# Editing a nanobody against Mini-ribonuclease 3

The target is Mini-ribonuclease 3 from Bacillota.

Target sequence: MERFLDIPCDPKELSPLTLAFVGDCVFELFVREKLVCDSNCSVNTLHGKAVQQVCCTAQAQDCKILQPILTEEEIAVLHRGRNAHTHHIPKNASVADYHAATGLEALFGYLYLQSRLPRLRELFQVLQNARENRGEV

Starting nanobody, numbered sequentially along the chain: QVKLEESGGGLVQAGGSLRLSCAASGSTSSLLLMGWFRQAPGKEREFVADILWSDGDTYYADSVKGRFTIYRDNYKNTVYLQMNSLKPEDTAVYYCNADDRVTFESYWGQGTQVTVSS

The predicted pose of the binder on its target:
């Protein structure tokens, strides 16, 4: 199970913001694939459902759900991504949510660039199970 | 909760060295990362270095690689930043930071001033 491109890349040498740049797309692809395979909805409805899962508040909650099952390597990536925004220490939930979301995206980018698709599927499944338990799916 | 106390800042001539210390106290059994950020007046706070508490794996900003070394004390919840070959550009308030694996909290110290004169 490999990346889409066969280009040499060492994700350990990439900044957390660079990892999040890739991970934003990787996470959203998982969300969109799940949505279109699960339902026969209009595109407008699919957009709304996708936004609910990829917004900063949702991704911040996803960070908390994943933390107990992450390895130390993975949690370090998550925290370094959260801390990558260097302007201010967060003072409110929306700023903290934005920083946490960057951490989640950095983790997904990191694992994707390492060609660890089975791990990504495992983590995404945990998040989807949590959403079902909350009645959101 | 975790309390962080920085020390070791001061005034030093360019080319000189300083060692910063940061001691963590309180509920420290689940510390994950400890490290340093810095902020010069009127500039963004920037990452300097961190260390993964369990195995000592380190990560550095490009601007300090080869000059700064982060390490921890095996007997204390203390991290050190050895700063060598200091430049006027290194002048900033240096903040200790710690992240907790269990609480998902990030803790910050009050900062210690480092001033590098020409």
């Amino acid at each position: 199970m490999e990346r889409f491109l066969d280009i040499p890349c060492d994700p350990k040498e990439l900044s957390p913001l660079t990892l999040a740049f890739v991970g934003d797309c990787v996470f959203e692809l998982f969300v969109r694939e799940k949505l279109v395979c699960d339902s026969n909805c209009s595109v407008n409805t699919l957009h709304g459902k996708a936004v609910q899962q990829v917004c900063c508040t949702a991704q911040a909650q996803d960070c908390k759900i994943l933390q107990p099952i992450l390895t130390e390597e993975e949690i370090a990536v998550l925290h370094r991504g959260r801390n990558a925004h260097t302007h201010h220490i967060p003072k409110n939930a929306s700023v903290a949510d934005y920083h946490a979301a960057t951490g989640l995206e950095a983790l997904f980018g990191y694992l994707y660039l390492q060609s660890r698709l089975p791990r990504l599927r495992e983590l995404f499944q945990v998040l989807q199970n949590a959403r079902e338990n909350r009645g959101e799916v | 909760q975790v309390k962080l106390e920085e020390s070791g800042g001061g005034l030093v001539q360019a080319g000189g060295s300083l060692r910063l210390s940061c001691a963590a106290s309180g509920s420290t059994s689940s510390l994950l990362l400890m490290g340093w950020f810095r902020q010069a007046p009127g500039k963004e706070r920037e990452f300097v270095a961190d260390i993964l508490w369990s195995d000592g794996d380190t990560y550095y900003a490009d601007s300090v690689k080869g000059r700064f070394t982060i390490y921890r004390d095996n007997y204390k919840n203390t991290v050190y930043l050895q700063m060598n070959s200091l430049k006027p550009e290194d002048t900033a308030v240096y903040y200790c930071n710690a992240d907790d694996r269990v609480t998902f909290e990030s803790y910050w110290g009050q900062g210690t001033q480092v001033t590098v004169s020409s």

All structures and effects on binding here are computed, not measured, and come from how a structure prediction model scores the interface.

## Aspartate 99 to asparagine

Problem: What happens when the binder's CDR3 changes from aspartate 99 to asparagine?

Solution: The candidate is inferior by the score and is dropped. Asp99 packs against and hydrogen-bonds to the target's His79, and forms a salt bridge with its Arg82. Asparagine is similar in size but neutral, and gives no reliable pose, suggesting that the charge matters.

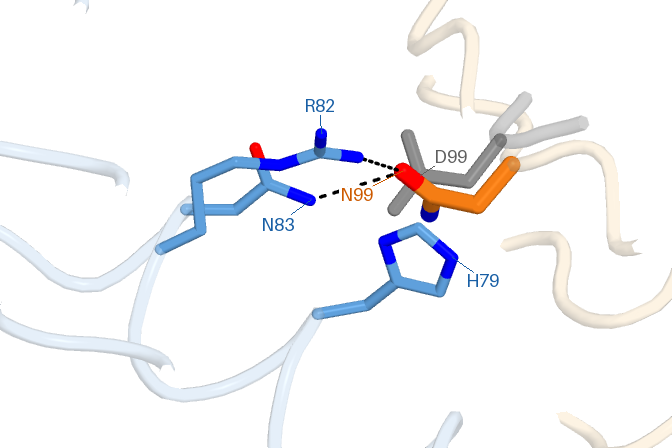
Aspartate 99 to asparagine near the target's His79, Arg82 and Asn83, with the old side chain gray, the new one orange and target residues blue. Only one of the repeated predictions is pictured each time, with dashes for its possible hydrogen bonds; only those that persist from model to model count as bonds in the text.

## Leucine 32 to tyrosine

Problem: How does leucine 32 to tyrosine fare in CDR1?

Solution: By the score it is inferior, so the parent sequence stays. Leu32 rests against the target's Ile75 and His79, whereas the tyrosine version cannot be placed confidently. The ring may be too bulky for this helix surface.

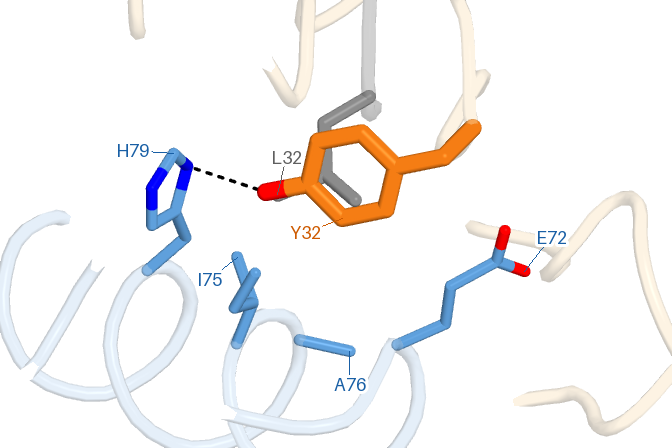
Leucine 32 to tyrosine near the target's Glu72, Ile75, Ala76 and His79.

## Valine 102 to tyrosine, threonine 103 to asparagine

Problem: What comes of pairing valine 102 to tyrosine with threonine 103 to asparagine in CDR3?

Solution: The pair is superior by the score and enters the parent sequence. Neither old residue has a lasting target contact, and the new ones only graze the target's Gln67. Elsewhere, the binder's Arg101 gains a backbone hydrogen bond to Gln67, while its Leu52 and Phe104 meet the target's Glu72 and Ala100, respectively. The loop may sit differently, though this candidate cannot separate the edits.

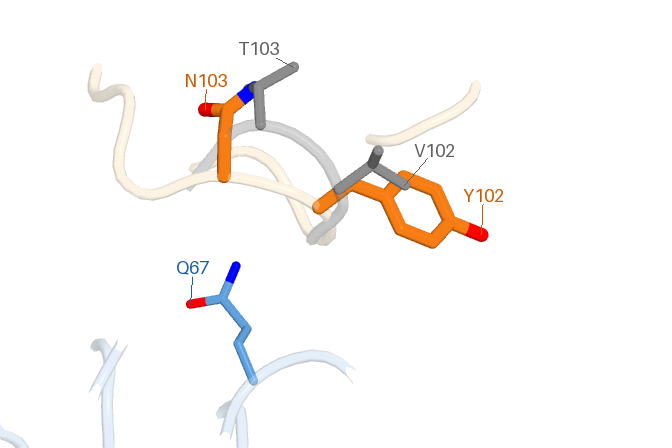
Valine 102 to tyrosine and threonine 103 to asparagine near the target's Gln67.

## Asparagine 97 to arginine

Problem: What does asparagine 97 to arginine do at the base of CDR3?

Solution: The score is essentially level, and the parent sequence stands. Asn97 only brushes the target's Asn83. Arginine hydrogen-bonds to it but brings positive charge near the target's Arg82, and the binder's Leu52 leaves the target's Glu72. These effects may cancel.

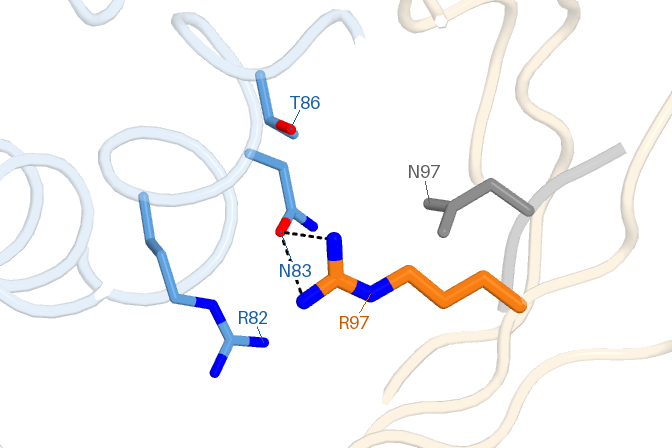
Asparagine 97 to arginine near the target's Arg82, Asn83 and Thr86.

## Threonine 58 to glutamine, asparagine 103 to glycine

Problem: How do threonine 58 to glutamine in CDR2 and asparagine 103 to glycine in CDR3 fare together?

Solution: They are inferior by the score, and neither is kept. Thr58 and Asn103 only skim the target's Arg80 and Gln67, respectively, yet the candidate has no dependable pose. Glycine might loosen the loop, but either edit could be responsible.

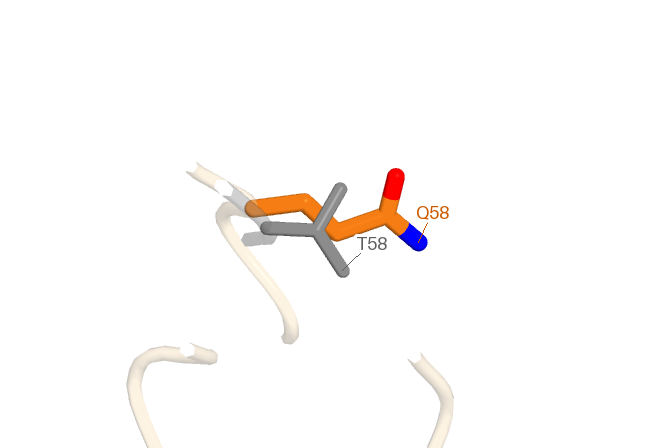
Threonine 58 to glutamine, with no target residue close enough to draw.

## Tyrosine 102 to lysine

Problem: What follows from tyrosine 102 to lysine in CDR3?

Solution: The score marks it inferior, so tyrosine stays. Tyr102 hardly meets the target's Gln67, but with lysine the pose becomes uncertain. So faint a contact does not explain this; perhaps the ring supports the loop's shape.

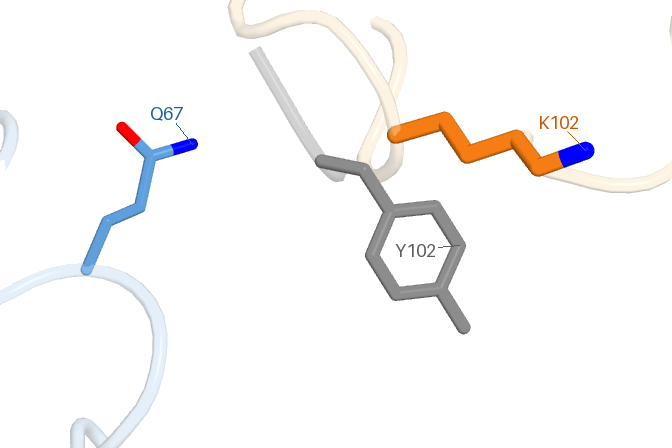
Tyrosine 102 to lysine near the target's Gln67.

## Glutamate 105 to valine

Problem: How does CDR3 respond to glutamate 105 to valine?

Solution: This candidate is inferior by the score and is set aside. Both side chains make only glancing contact with the target's Arg82, so contacts offer no explanation. Losing negative charge near a basic surface is one possibility.

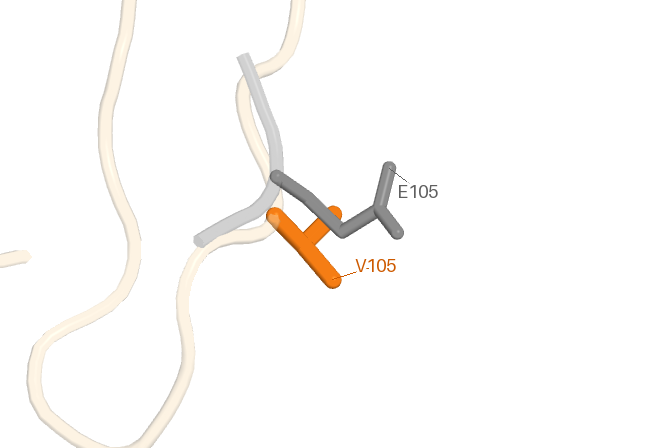
Glutamate 105 to valine, with no target residue close enough to draw.

## Aspartate 50 to isoleucine, phenylalanine 104 to tyrosine

Problem: What happens with aspartate 50 to isoleucine in CDR2 and phenylalanine 104 to tyrosine in CDR3?

Solution: The result is far inferior by the score, and both edits are dropped. Asp50 forms a salt bridge with the target's Arg80, and Phe104 nestles among its Cys63, Gln67, Leu78, His79, Arg82 and Ala100. No trustworthy pose remains. Removing the charge or adding a hydroxyl to a largely nonpolar pocket could each be costly.

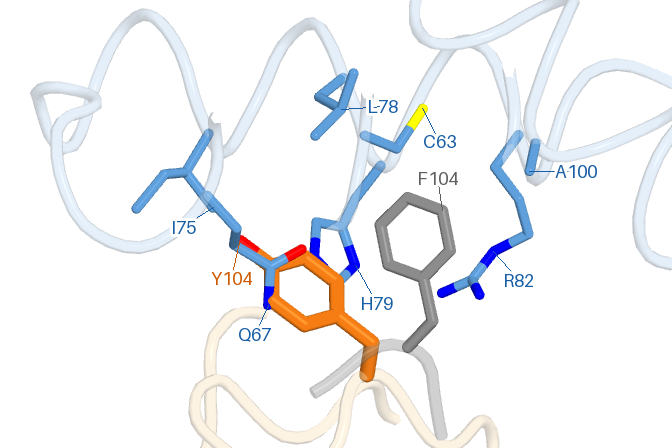
Phenylalanine 104 to tyrosine, laid onto the parent sequence's pose, near the target's Cys63, Gln67, Ile75, Leu78, His79, Arg82 and Ala100.

## Serine 54 to arginine, glutamate 105 to aspartate

Problem: What is the effect of serine 54 to arginine in CDR2 with glutamate 105 to aspartate in CDR3?

Solution: By the score the pair is inferior, leaving the parent sequence unchanged. Ser54 hydrogen-bonds to the target's Glu72. Arginine, despite its opposite charge, merely lies against Glu72, and the binder's Leu52 loses contact there. Asp105, like glutamate, scarcely reaches the target's Arg82. The lost hydrogen bond may matter, but neither edit is isolated.

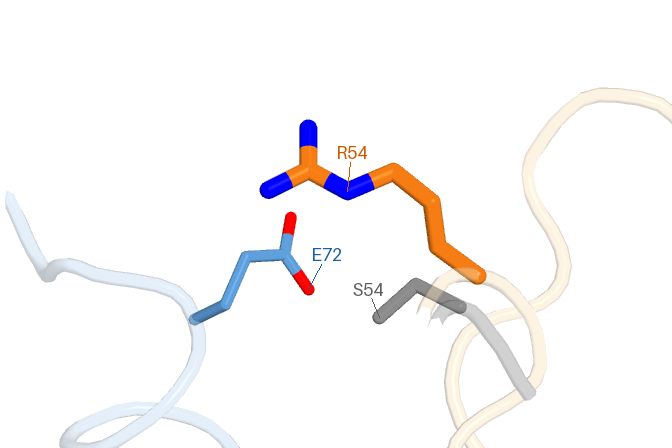
Serine 54 to arginine near the target's Glu72.

## Asparagine 97 to phenylalanine

Problem: What does asparagine 97 to phenylalanine do in CDR3?

Solution: It is far superior by the score and joins the parent sequence. The ring packs against the target's Asn83, which asparagine only brushed, plausibly filling space without arginine's charge penalty.

The wider interface shifts too. The binder's Glu46 and Phe47 meet the target's His85 and Asn83, respectively, and its Asp100 gains a backbone hydrogen bond to the target's Gln67. Meanwhile, the binder's Leu33, Glu44 and Leu52 lose their respective contacts with the target's Arg80, His87 and Glu72.

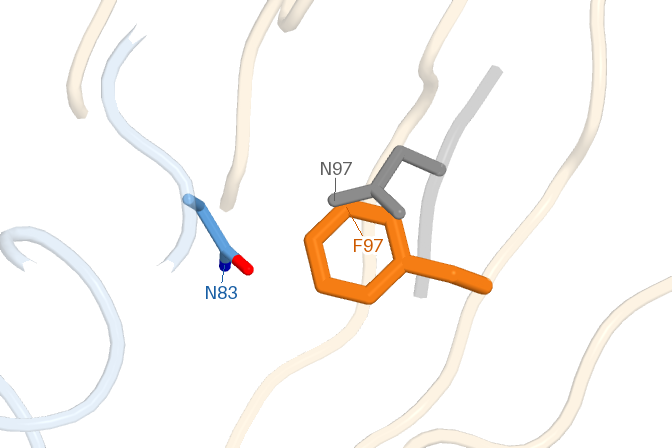
Asparagine 97 to phenylalanine near the target's Asn83.

## Leucine 32 to isoleucine

Problem: How does leucine 32 to isoleucine fare in CDR1?

Solution: The score finds it superior, and it is carried forward. Leu32 now contacts only the target's Ile75, while isoleucine reaches Glu72 as well. Branching closer to the backbone may fit this helix better, without tyrosine's bulk. The gain comes despite the binder's Asp57 losing a backbone hydrogen bond to the target's Arg80.

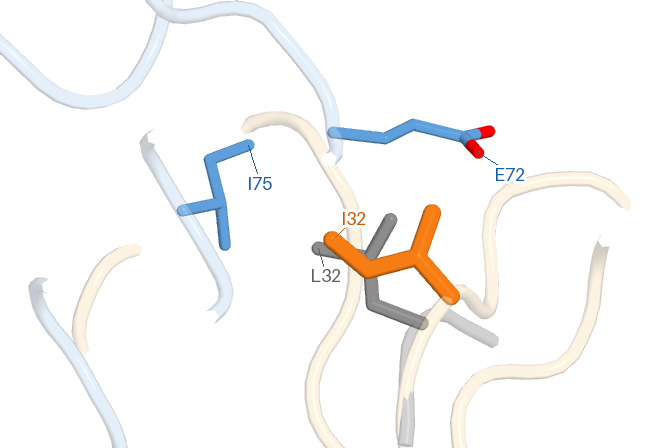
Leucine 32 to isoleucine near the target's Glu72 and Ile75.

## Arginine 101 to asparagine, phenylalanine 104 to threonine

Problem: What comes of arginine 101 to asparagine with phenylalanine 104 to threonine in CDR3?

Solution: The candidate is far inferior by the score and goes no further. Arg101 makes a backbone hydrogen bond to the target's Gln67, and Phe104 fills its pocket, now including the target's Lys64. After the edits, no convincing pose emerges. Threonine probably leaves the pocket underfilled, though the other edit may contribute.

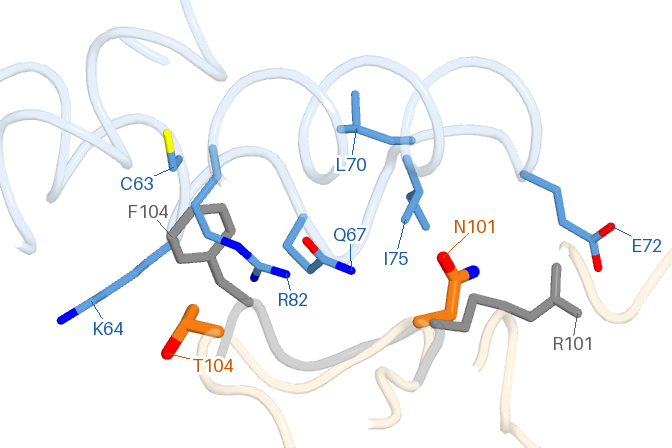
Phenylalanine 104 to threonine and arginine 101 to asparagine, laid onto the parent sequence's pose, near the target's Cys63, Lys64, Gln67, Leu70, Glu72, Ile75 and Arg82.

## Leucine 33 to asparagine

Problem: What follows from leucine 33 to asparagine in CDR1?

Solution: By the score it is far inferior, so leucine remains. Neither residue holds a steady target contact here. Yet the binder's Asp57 and Glu105 lose their respective salt bridges to the target's Arg80 and Lys64, while its Glu44 gains contact with the target's Thr86. Leucine may help position the loops.

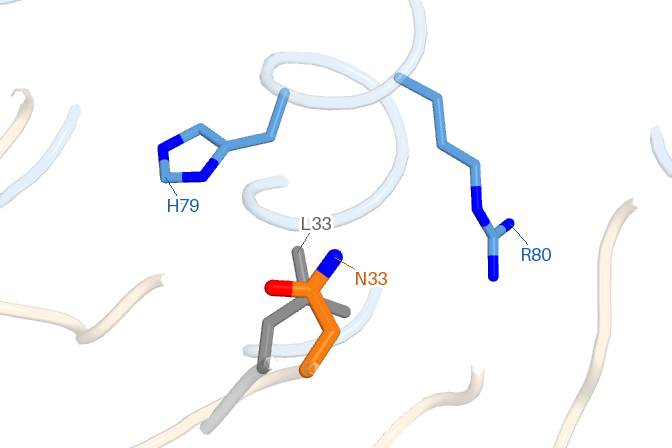
Leucine 33 to asparagine near the target's His79 and Arg80.

## Isoleucine 32 to valine, phenylalanine 97 to lysine

Problem: How do isoleucine 32 to valine in CDR1 and phenylalanine 97 to lysine in CDR3 fare together?

Solution: They prove far inferior by the score and are discarded. Valine keeps isoleucine's contacts with the target's Glu72 and Ile75. Phe97 only lightly touches the target's Asn83 in this parent sequence; lysine hydrogen-bonds to it but puts like charge beside the target's Arg82. Since arginine roughly matched asparagine, losing the ring may matter more than adding charge, though valine could share the cost.

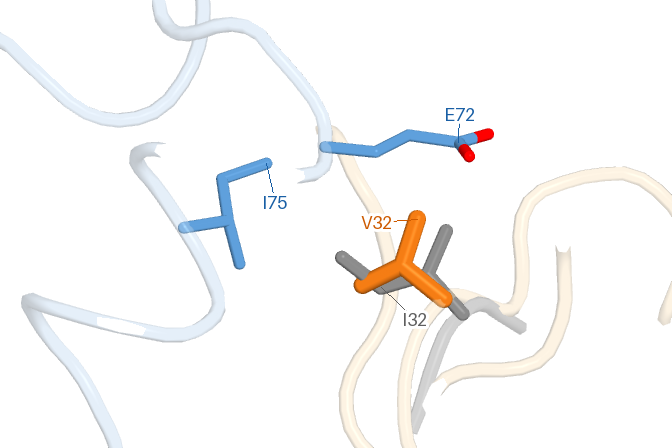
Isoleucine 32 to valine near the target's Glu72 and Ile75.

## Leucine 52 to glutamate, phenylalanine 104 to tyrosine

Problem: What happens with leucine 52 to glutamate in CDR2 and phenylalanine 104 to tyrosine in CDR3?

Solution: The score rates the pair far inferior, and the parent sequence holds. Glu52 retains leucine's contact with the target's Ala76 and adds a salt bridge to its Arg80. Tyr104 keeps the backbone hydrogen bond to the target's Arg82 but loses its Lys64 and His79. Both candidates containing Tyr104 fare poorly, which casts suspicion on the hydroxyl without isolating it.

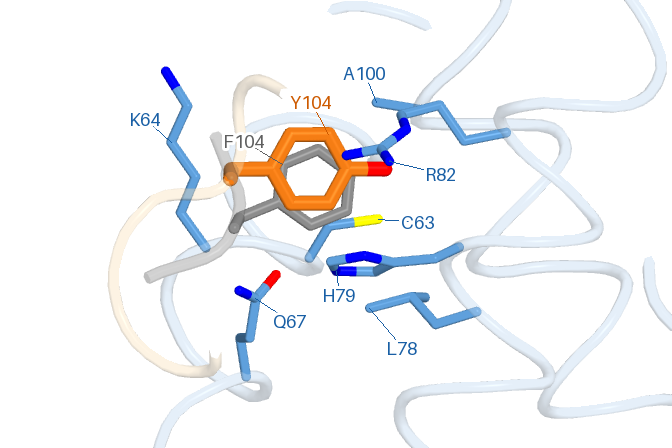
Phenylalanine 104 to tyrosine near the target's Cys63, Lys64, Gln67, Leu78, His79, Arg82 and Ala100.

## Aspartate 100 to glycine, glutamate 105 to lysine

Problem: How does CDR3 respond to aspartate 100 to glycine with glutamate 105 to lysine?

Solution: This pair is far inferior by the score and is not kept. Asp100 has a backbone hydrogen bond to the target's Gln67, and Glu105 a salt bridge to its Lys64. The candidate cannot be positioned reliably. Charge reversal could repel Lys64, and glycine could slacken the loop.

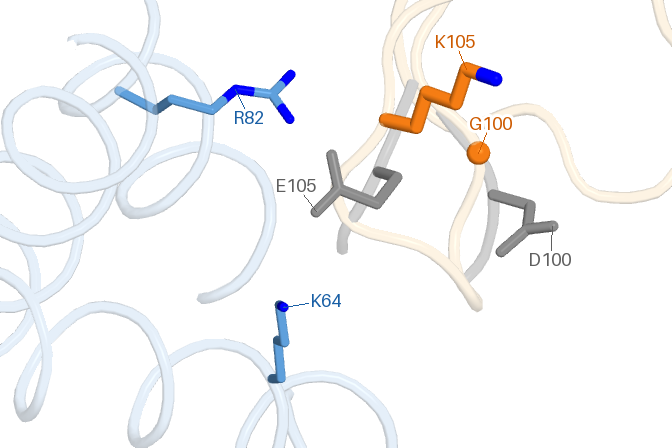
Aspartate 100 to glycine and glutamate 105 to lysine near the target's Lys64 and Arg82.

## Asparagine 103 to threonine

Problem: What does asparagine 103 to threonine do in CDR3?

Solution: The two are about equal by the score, so asparagine stays. Both only graze the target's Gln67 and His79. This reversal hints that Tyr102 drove the earlier paired gain, although the parent sequence has since changed.

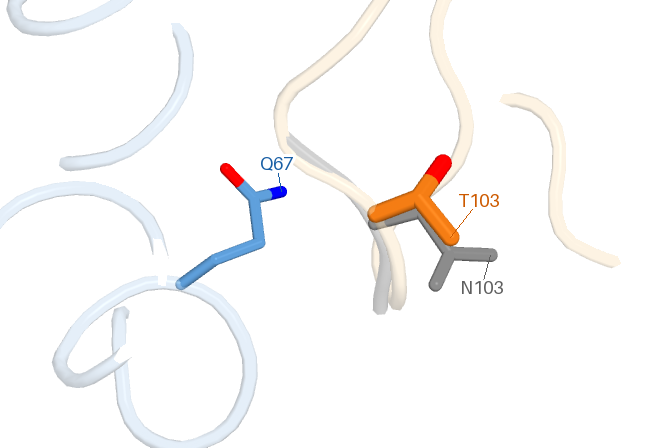
Asparagine 103 to threonine near the target's Gln67.

## What the target wants

The best design carries leucine 32 to isoleucine, asparagine 97 to phenylalanine, valine 102 to tyrosine and threonine 103 to asparagine. It is far superior to the start by the score, with a confidently predicted interface.

Final sequence: QVKLEESGGGLVQAGGSLRLSCAASGSTSSLILMGWFRQAPGKEREFVADILWSDGDTYYADSVKGRFTIYRDNYKNTVYLQMNSLKPEDTAVYYCFADDRYNFESYWGQGTQVTVSS

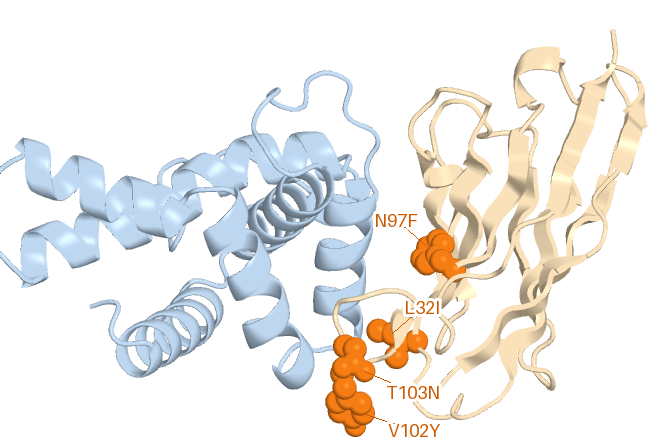
The final complex, with the target pale blue, the binder pale orange and side chains that differ from the start as orange spheres.

The predictions favor a binder that meets the target's basic residues with acids: Asp50 and Asp57 for Arg80, Asp99 for Arg82, and Glu105 for Lys64. The binder's Phe104 fills the pocket around the target's Cys63, Leu78 and Ala100, its Ile32 fits against the target's Glu72 and Ile75, and its small, polar Ser54 hydrogen-bonds to that same Glu72. Backbone hydrogen bonds tie binder positions 100 and 101 to the target's Gln67.

They also favor the binder's aromatic Phe97 and Tyr102 and nonpolar Leu33, despite little direct contact, while position 103 accepts asparagine or threonine. They disfavor removing the negative charge at binder positions 99 or 105, or placing tyrosine at 32, asparagine at 33 or lysine at 102. Replacing Phe104 also looks risky, though that evidence comes only from paired edits.